# Design review: a nanobody against a polyhydroxyalkanoic acid system protein

## The starting pose

The target was a polyhydroxyalkanoic acid system protein from Candidatus Accumulibacter, possibly one domain of it. The binder was a nanobody, numbered here sequentially along the chain shown. Every pose and every judgement of binding came from computation, with no laboratory measurement behind it.

Target sequence: MSDINIRRQHGKTRADARSSAEHMASELKEEFDLDYAWNGDVMRFKRPGLTGELSLDDSEVTLHIHLGFLLFALKPTIEREVHRFFDENFPT

Starting nanobody: EVQLVESGGGLVQAGGSLRLSCVASGIISSSDTLAWYRQPPGNERDWVATILLSLTAYADSVKGRFTVSRDNAKNTLYLQMNSLEPEDTATYYCWDEDNKIWGQGTLVTVSS

A model of the two together, with the target as the first chain:
Amino acid sequence: MSDINIRRQHGKTRADARSSAEHMASELKEEFDLDYAWNGDVMRFKRPGLTGELSLDDSEVTLHIHLGFLLFALKPTIEREVHRFFDENFPT
Amino acid sequence: EVQLVESGGGLVQAGGSLRLSCVASGIISSSDTLAWYRQPPGNERDWVATILLSLTAYADSVKGRFTVSRDNAKNTLYLQMNSLEPEDTATYYCWDEDNKIWGQGTLVTVSS
Repeated sequence: MSDINIRRQHGKTRADARSSAEHMASELKEEFDLDYAWNGDVMRFKRPGLTGELSLDDSEVTLHIHLGFLLFALKPTIEREVHRFFDENFPT
Repeated sequence: EVQLVESGGGLVQAGGSLRLSCVASGIISSSDTLAWYRQPPGNERDWVATILLSLTAYADSVKGRFTVSRDNAKNTLYLQMNSLEPEDTATYYCWDEDNKIWGQGTLVTVSS
């Protein structure tokens, strides 16, 4: 089970959703110094103490993040920042 | 190879303050996850505080009294300890999660 879970209807074309996901990934890379890569419609990202995946389909974007012990201590703040980036790129 | 060296420990009266430093001998990334732990006499090493970039977290026992910070230009991690109590007596260690290295520790003794 992931420590941070977000699921949202994106209301975009697949191309636009992928562009928004890429922009969010670049923000996460700058904020948390993580690496990411796509495999089809799934983006996986990681750094020491954090792994995650973002999945896209025609209607939804889904994000799951797992935190190791030290970053779990930071979970409330990490989750708030992740939600902020997510909301900016996939507004409701 | 990176080594971490703590300093600033000593004897202080209850209610006092100390600032601990942890200096890296090599270059560490500004995005490393850094932490302070402490080992009270005869006890296990306990987590105290974590810093990643601008994000911080603290053990409940030290919230509001301790502040972790870092100065990337000096490769230094700090722990400002205020309102010290005898139960804060311990050897304090810094930890770099990304490199998996411990410092050698600095002893803090808080007298009543």

In the starting model, the nanobody lay over a greasy helical patch of the target, formed by Phe69, Leu70, Leu71, Ala73, Leu74 and Thr77. Binder residues Thr33 and Ala35 in CDR1, Thr50, Leu52, Leu55 and Ala57 in CDR2, and framework Trp47 all packed there. Leu53 reached sideways to the target's Phe32. The rim was more polar: Ser31 hydrogen-bonded to the target's Asp33 and, through its backbone, to the target's Arg47. Thr33 also hydrogen-bonded to Arg47, and Asp98 in CDR3 formed a salt bridge with it while resting on the target's Pro48. Glu97 touched Leu70.

## CDR3 at the Arg47 and Pro48 rim

The first mutant carried p.Asp98His, at the CDR3 position facing the target's Arg47 and Pro48. Predicted binding was stronger, and His98 entered the template. The salt bridge to Arg47 disappeared, while the packing on Pro48 stayed. Ser31 also lost its packing on the target's Asp33, and Leu52 lost Leu71. These contacts do not explain the gain; they show only that the model did not depend on the salt bridge.

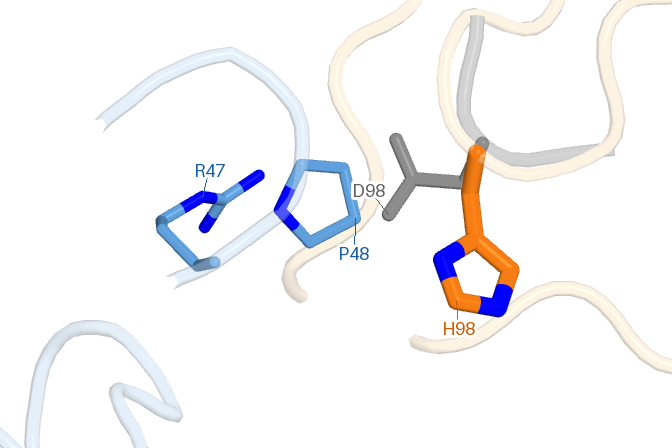
Close-up of p.Asp98His with the target's Arg47 and Pro48; the old side chain is gray, the new one orange and the target's residues blue. Throughout, dashed lines are the polar contacts of just the one model drawn; some don't hold up in repeat predictions, and the text doesn't count them.

The next mutant combined p.Thr33Gln/p.Leu53Lys/p.Glu97His, one substitution in each CDR. Predicted binding was much weaker, and the template was kept. Thr33 had hydrogen-bonded to the target's Arg47 and packed on Leu70 and Leu71, Leu53 had covered Glu31 and Phe32, and Glu97 had touched Leu70. The mutant could not be placed reliably on the target, so its new contacts cannot be read. With three changes together, the loss cannot be assigned to any one of them.

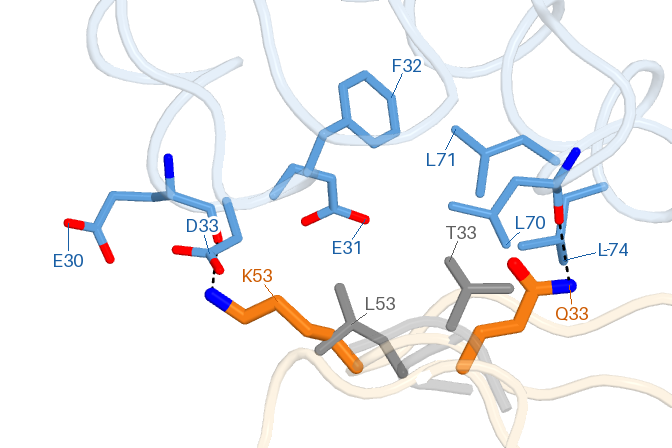
Close-up of p.Thr33Gln and p.Leu53Lys near the target's Glu31, Phe32, Leu70 and Leu71.

## CDR1 and CDR2 between Phe32 and Arg47

p.Leu53Ala shortened the CDR2 side chain lying against the target's Glu31 and Phe32. Predicted binding was weaker, so Leu53 stayed. Ala53 held no lasting contact with the target, and neighboring Thr50 lost its packing on Leu70. The likely reason is size: alanine offers much less greasy surface to Phe32 than leucine does.

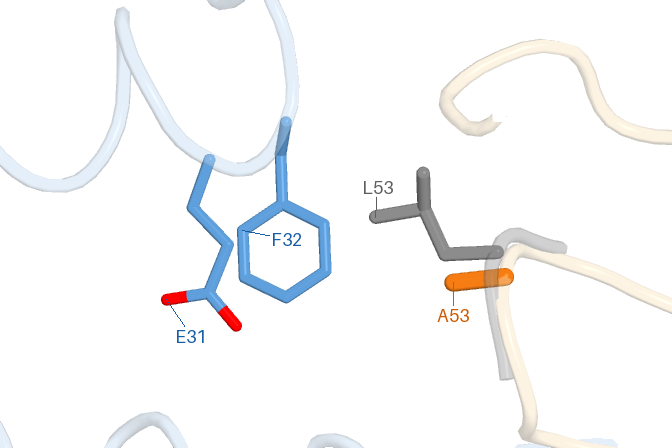
Close-up of p.Leu53Ala beside the target's Glu31 and Phe32.

The mutant p.Ser31Ala/p.Asp32Thr/p.Leu52Tyr altered two CDR1 residues and one in CDR2. Predicted binding was weaker, and the template did not change. Ala31 kept the backbone hydrogen bond to the target's Arg47 and packed on Asp33. Thr32 lost the marginal contact that Asp32 had made with Arg47. Tyr52 kept Arg47 and Leu74, added packing on Phe32 and Leu71, and hydrogen-bonded to the backbone of Phe32, while Thr50 let go of Leu74. Contacts were mostly gained, so they do not account for the result, and the three effects cannot be separated.

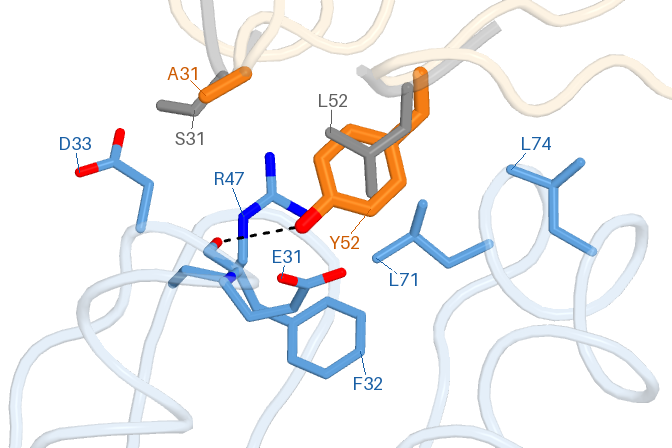
Close-up of p.Leu52Tyr and p.Ser31Ala around the target's Phe32, Asp33, Arg47 and Leu74.

In p.Thr33Glu/p.Leu55Ile/p.His98Asp, each loop again received one substitution. Modelled binding was much weaker, and the template was retained. Thr33 had bridged the target's Arg47 and the Leu70 and Leu71 pair, Leu55 had packed on Leu74 and Thr77, and His98 had rested on Pro48. No trustworthy placement emerged for the mutant. A negative charge at position 33, next to two leucines, may have been costly, but the combination does not isolate it.

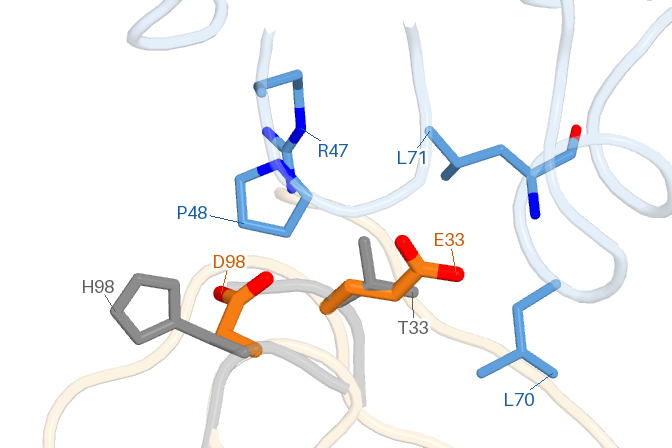
p.Thr33Glu and p.His98Asp, laid onto the earlier design's pose, near the target's Arg47, Pro48, Leu70 and Leu71.

p.Leu52Asp placed a charge in the middle of CDR2. Predicted binding was much weaker, and Leu52 remained. Leu52 had packed on the target's Arg47 and Leu74. Asp52 formed a salt bridge with Arg47 and touched Leu71 but lost Leu74, while Ser31 regained packing on Asp33. The new salt bridge evidently did not compensate, perhaps because a charged side chain is poorly suited to a site lined with leucines.

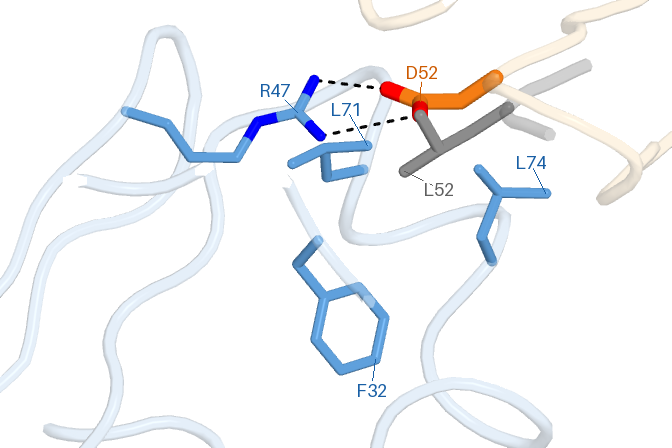
Close-up of p.Leu52Asp with the target's Phe32, Arg47, Leu71 and Leu74.

p.Leu52Phe put an aromatic ring at the same position. Predicted binding was essentially unchanged, and the template stayed as it was. Phe52 kept the target's Arg47 and Leu74 and added Phe32 and Leu71, and Ser31 packed on Asp33. Against that, Thr50 lost Leu74, Leu53 lost Phe32 and His98 lost Pro48. The new contacts may simply have been offset by those given up nearby.

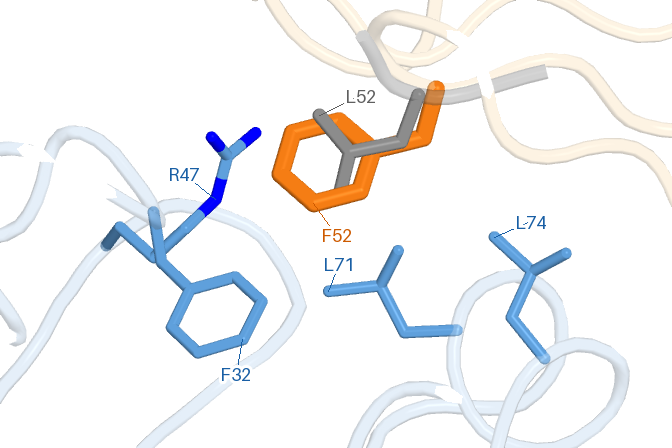
Close-up of p.Leu52Phe with the target's Phe32, Arg47, Leu71 and Leu74.

## CDR1 and CDR2 over the helical leucines

p.Thr33Ser removed one methyl group from the CDR1 residue between the target's Arg47 and its leucines. Predicted binding was weaker, and Thr33 was kept. Ser33 held the hydrogen bond to Arg47 but lost its packing on Leu70 and Leu71. Thr50 also lost Leu70, although Leu52 gained Leu71. The missing methyl probably mattered, since the polar contact survived.

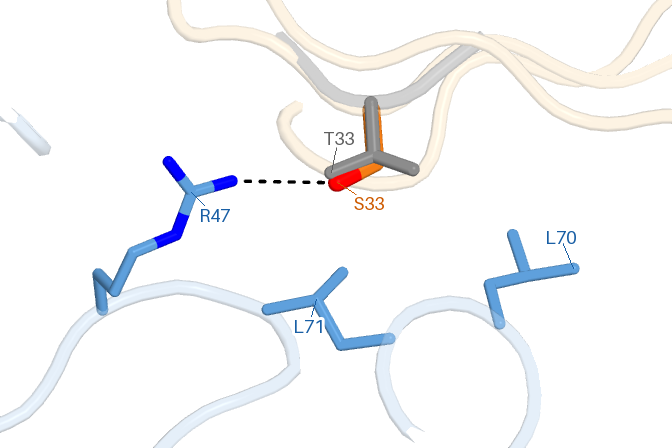
Close-up of p.Thr33Ser with the target's Arg47, Leu70 and Leu71.

p.Asp32Lys reversed the charge of a CDR1 residue at the margin of the interface. Predicted binding was weaker, and Asp32 stayed. Before and after, the side chain made only slight contact with the target's Arg47. Lysine and arginine are both positively charged, so mild repulsion is a plausible reason.

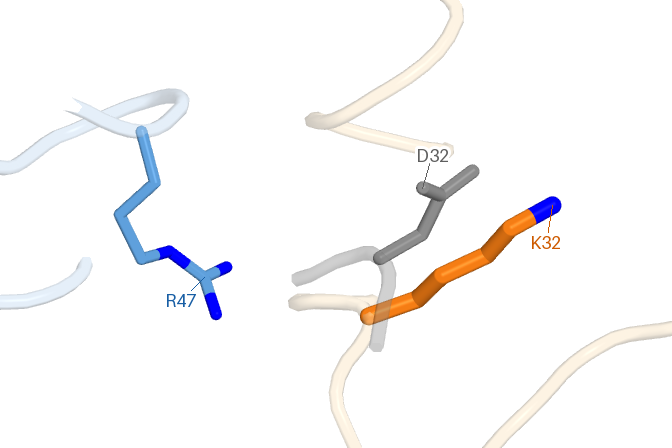
Close-up of p.Asp32Lys near the target's Arg47.

p.Thr50Ile exchanged a small, partly polar CDR2 residue for a larger, fully greasy one. Computed binding was much weaker, and Thr50 was retained. Ile50 still packed on the target's Leu70 and Leu74, but two framework contacts vanished: Tyr37 with Leu70 and Trp47 with Phe69. The extra bulk may have disturbed this tightly shared patch.

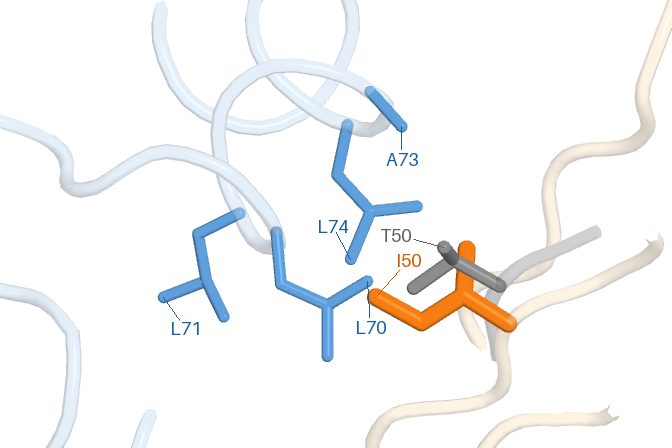
Close-up of p.Thr50Ile among the target's Leu70, Leu71, Ala73 and Leu74.

p.Thr56Arg brought a long, positive side chain to the edge of CDR2. Predicted binding was weaker, and the template held. Both Thr56 and Arg56 made only marginal contact with the target's Leu74. Elsewhere, Ser31 gained Asp33 and Leu52 gained Leu71, while Leu53 lost Phe32. Such mixed changes leave the cause open.

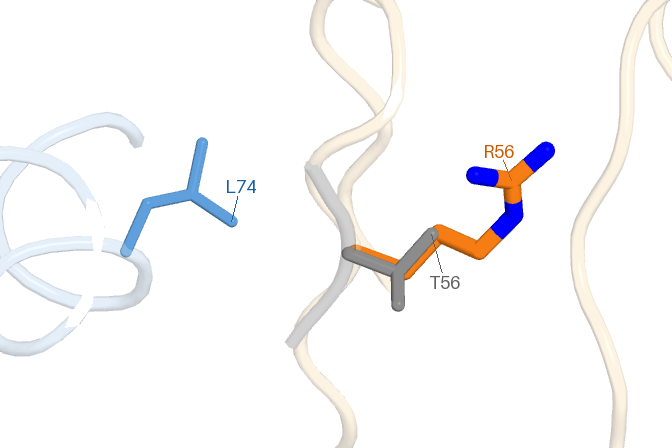
Close-up of p.Thr56Arg near the target's Leu74.

p.Thr33Gln tested by itself a substitution seen earlier in a combination. Predicted binding was much weaker, and Thr33 stayed. Thr33's hydrogen bond to the target's Arg47 and its packing on Leu70 and Leu71 had no readable replacement, as the pose was again unreliable. Glutamine is longer and more polar, which probably suits the leucines less well. This change alone was enough for a large predicted loss, though the parts played by Lys53 and His97 remain unknown.

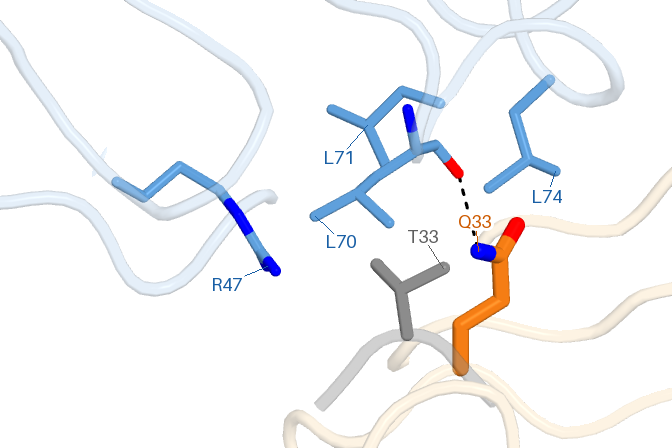
Close-up of p.Thr33Gln with the target's Arg47, Leu70, Leu71 and Leu74.

## From the CDR2 edge to CDR3

The mutant p.Thr33Leu/p.Leu55Phe/p.Ala57Thr changed one CDR1 and two CDR2 residues. Predicted binding was weaker, and none of the three was adopted. Leu33 kept the target's Leu70 and Leu71 but lost the hydrogen bond to Arg47, which a leucine side chain cannot make. Phe55 kept Thr77 and exchanged Leu74 for Glu81. Thr57 kept Ala73 and Leu74 and hydrogen-bonded to the backbone of Ala73, while Leu52 lost Leu74. The share of each substitution is unresolved.

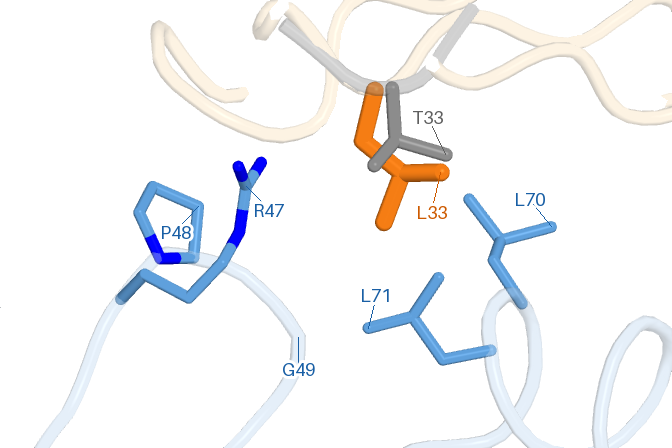
Close-up of p.Thr33Leu with the target's Arg47, Pro48, Leu70 and Leu71.

p.His98Tyr enlarged the CDR3 side chain resting on the target's Pro48. Predicted binding was weaker, and His98 remained. Tyr98 still packed on Pro48, but Leu53 lost Phe32 and Ala57 lost Leu74. The larger ring may have cost more in the neighboring loop than it returned at Pro48.

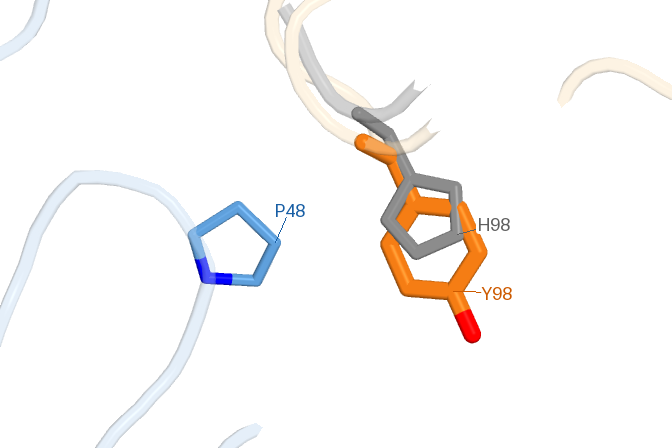
Close-up of p.His98Tyr against the target's Pro48.

p.Leu55Thr made the outer CDR2 residue smaller and more polar. Predicted binding was stronger, and Thr55 joined the template. Like Leu55, it packed on the target's Leu74 and Thr77, while Thr50 lost Leu70 and Ala57 lost Leu74. The contact changes do not explain the gain, although a partly polar side chain may be a reasonable partner for Thr77.

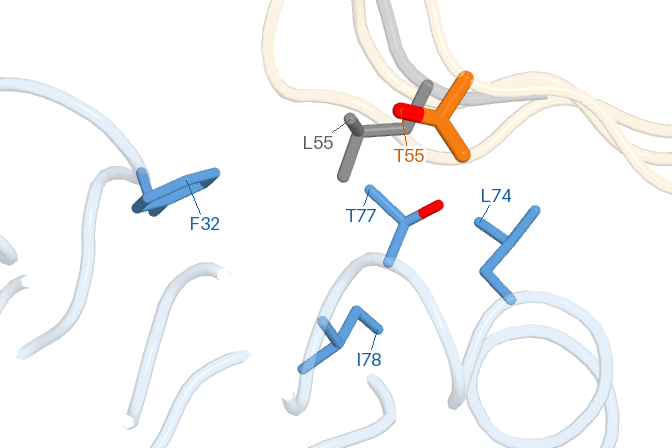
Close-up of p.Leu55Thr with the target's Phe32, Leu74 and Thr77.

The mutant p.Ala35Phe/p.Trp95Tyr/p.His98Tyr changed three ring-bearing or buried-side positions in CDR1 and CDR3. Expected binding was much weaker, and the template was unchanged. Ala35 had packed on the target's Leu70, Trp95 had been only marginally near it, and His98 had rested on Pro48. The mutant had no dependable pose. Phenylalanine is far bulkier than alanine and may have crowded the site, but the combination leaves this unproven.

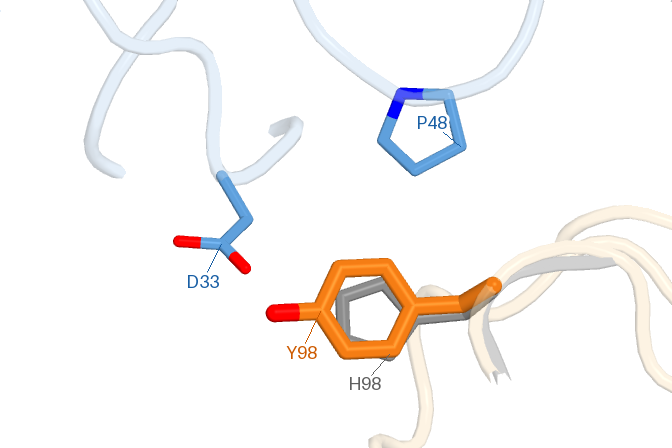
p.His98Tyr, laid onto the earlier design's pose, near the target's Asp33 and Pro48.

## Thr50, the Arg47 rim and Thr33

p.Thr50Ser trimmed a methyl group at the center of CDR2. Predicted binding was much weaker, and Thr50 was kept. Thr50's packing on the target's Leu74 gave way to marginal contact with Leu70, Ala73 and Leu74. Losing that small greasy group probably loosened the fit.

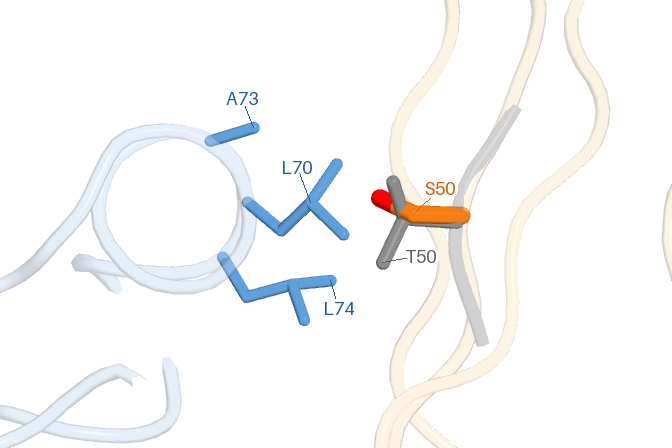
Close-up of p.Thr50Ser with the target's Leu70, Ala73 and Leu74.

The mutant p.Ser31Thr/p.His98Asn/p.Lys100Glu changed one CDR1 and two CDR3 residues. Predicted binding was stronger, and all three substitutions entered the template. Thr31 preserved the packing on the target's Phe32 and the backbone hydrogen bond to Arg47. Asn98 kept Pro48 and added a hydrogen bond to Arg47. Residue 100 had no lasting target contact before or after, and Thr50 regained Leu70. The new polar contact at Arg47 may have helped, but the gain belongs to the set.

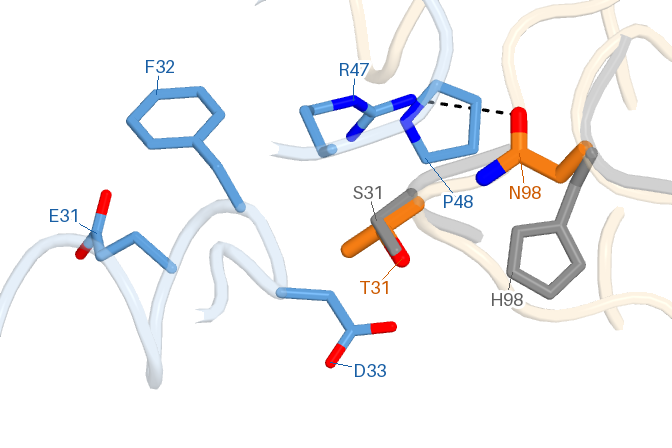
Close-up of p.Ser31Thr and p.His98Asn around the target's Phe32, Asp33, Arg47 and Pro48.

p.Thr33Phe placed a large aromatic ring at the CDR1 position between the target's Arg47 and its leucines. Predicted binding was much weaker, and Thr33 stayed. The hydrogen bond to Arg47 and the packing on Leu70 and Leu71 could not be traced in a reliable pose. Phenylalanine is much larger and its side chain cannot make that hydrogen bond, so both size and polarity may have counted against it.

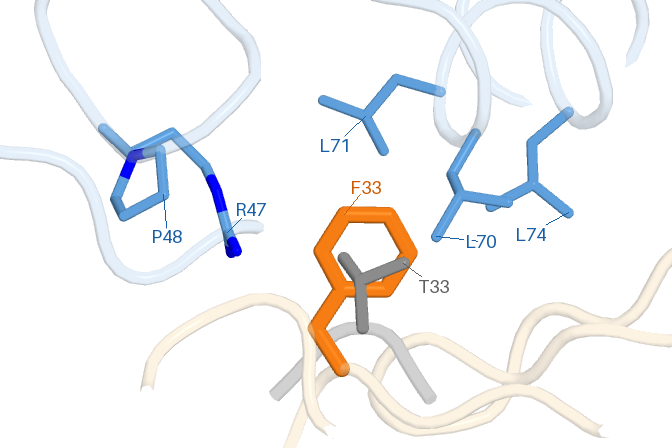
Close-up of p.Thr33Phe with the target's Arg47, Pro48, Leu70, Leu71 and Leu74.

## The final design and what this target wants

The best design was therefore the template carrying Thr31, Thr55, Asn98 and Glu100. Its predicted binding was much stronger than that of the starting nanobody.

Final nanobody: EVQLVESGGGLVQAGGSLRLSCVASGIISSTDTLAWYRQPPGNERDWVATILLSTTAYADSVKGRFTVSRDNAKNTLYLQMNSLEPEDTATYYCWDENNEIWGQGTLVTVSS

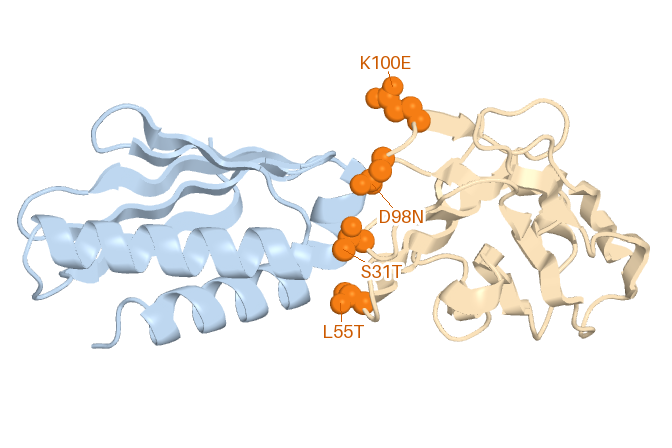
The whole final complex, with the target pale blue, the binder pale orange and the side chains that differ from the start shown as orange spheres.

The predictions favor a binder that covers the target's Leu70, Leu71 and Leu74 with small or greasy side chains and meets Arg47 with modest polar ones. Thr33 did both jobs, and no replacement tried there improved on it: serine, glutamine and phenylalanine lost ground alone, leucine and glutamate in combinations. Thr50 was just as exacting, since both a smaller and a larger residue brought large predicted losses.

Position 52 wants a greasy side chain; leucine and phenylalanine were about equal, while aspartate was strongly disfavored even with a salt bridge to Arg47. Leucine at 53 is worth keeping against Phe32. At 55, threonine was favored over leucine. At 98, histidine was favored over both aspartate and tyrosine, and asparagine did well as part of a set, so a moderate polar residue beside Arg47 and Pro48 seems the safest choice.

The predictions advise against charge among the leucines, added positive charge at 32 or 56, and bulk at 50. Evidence for positions 31, 35, 57, 95, 97 and 100 comes only from combinations, so their individual preferences remain open.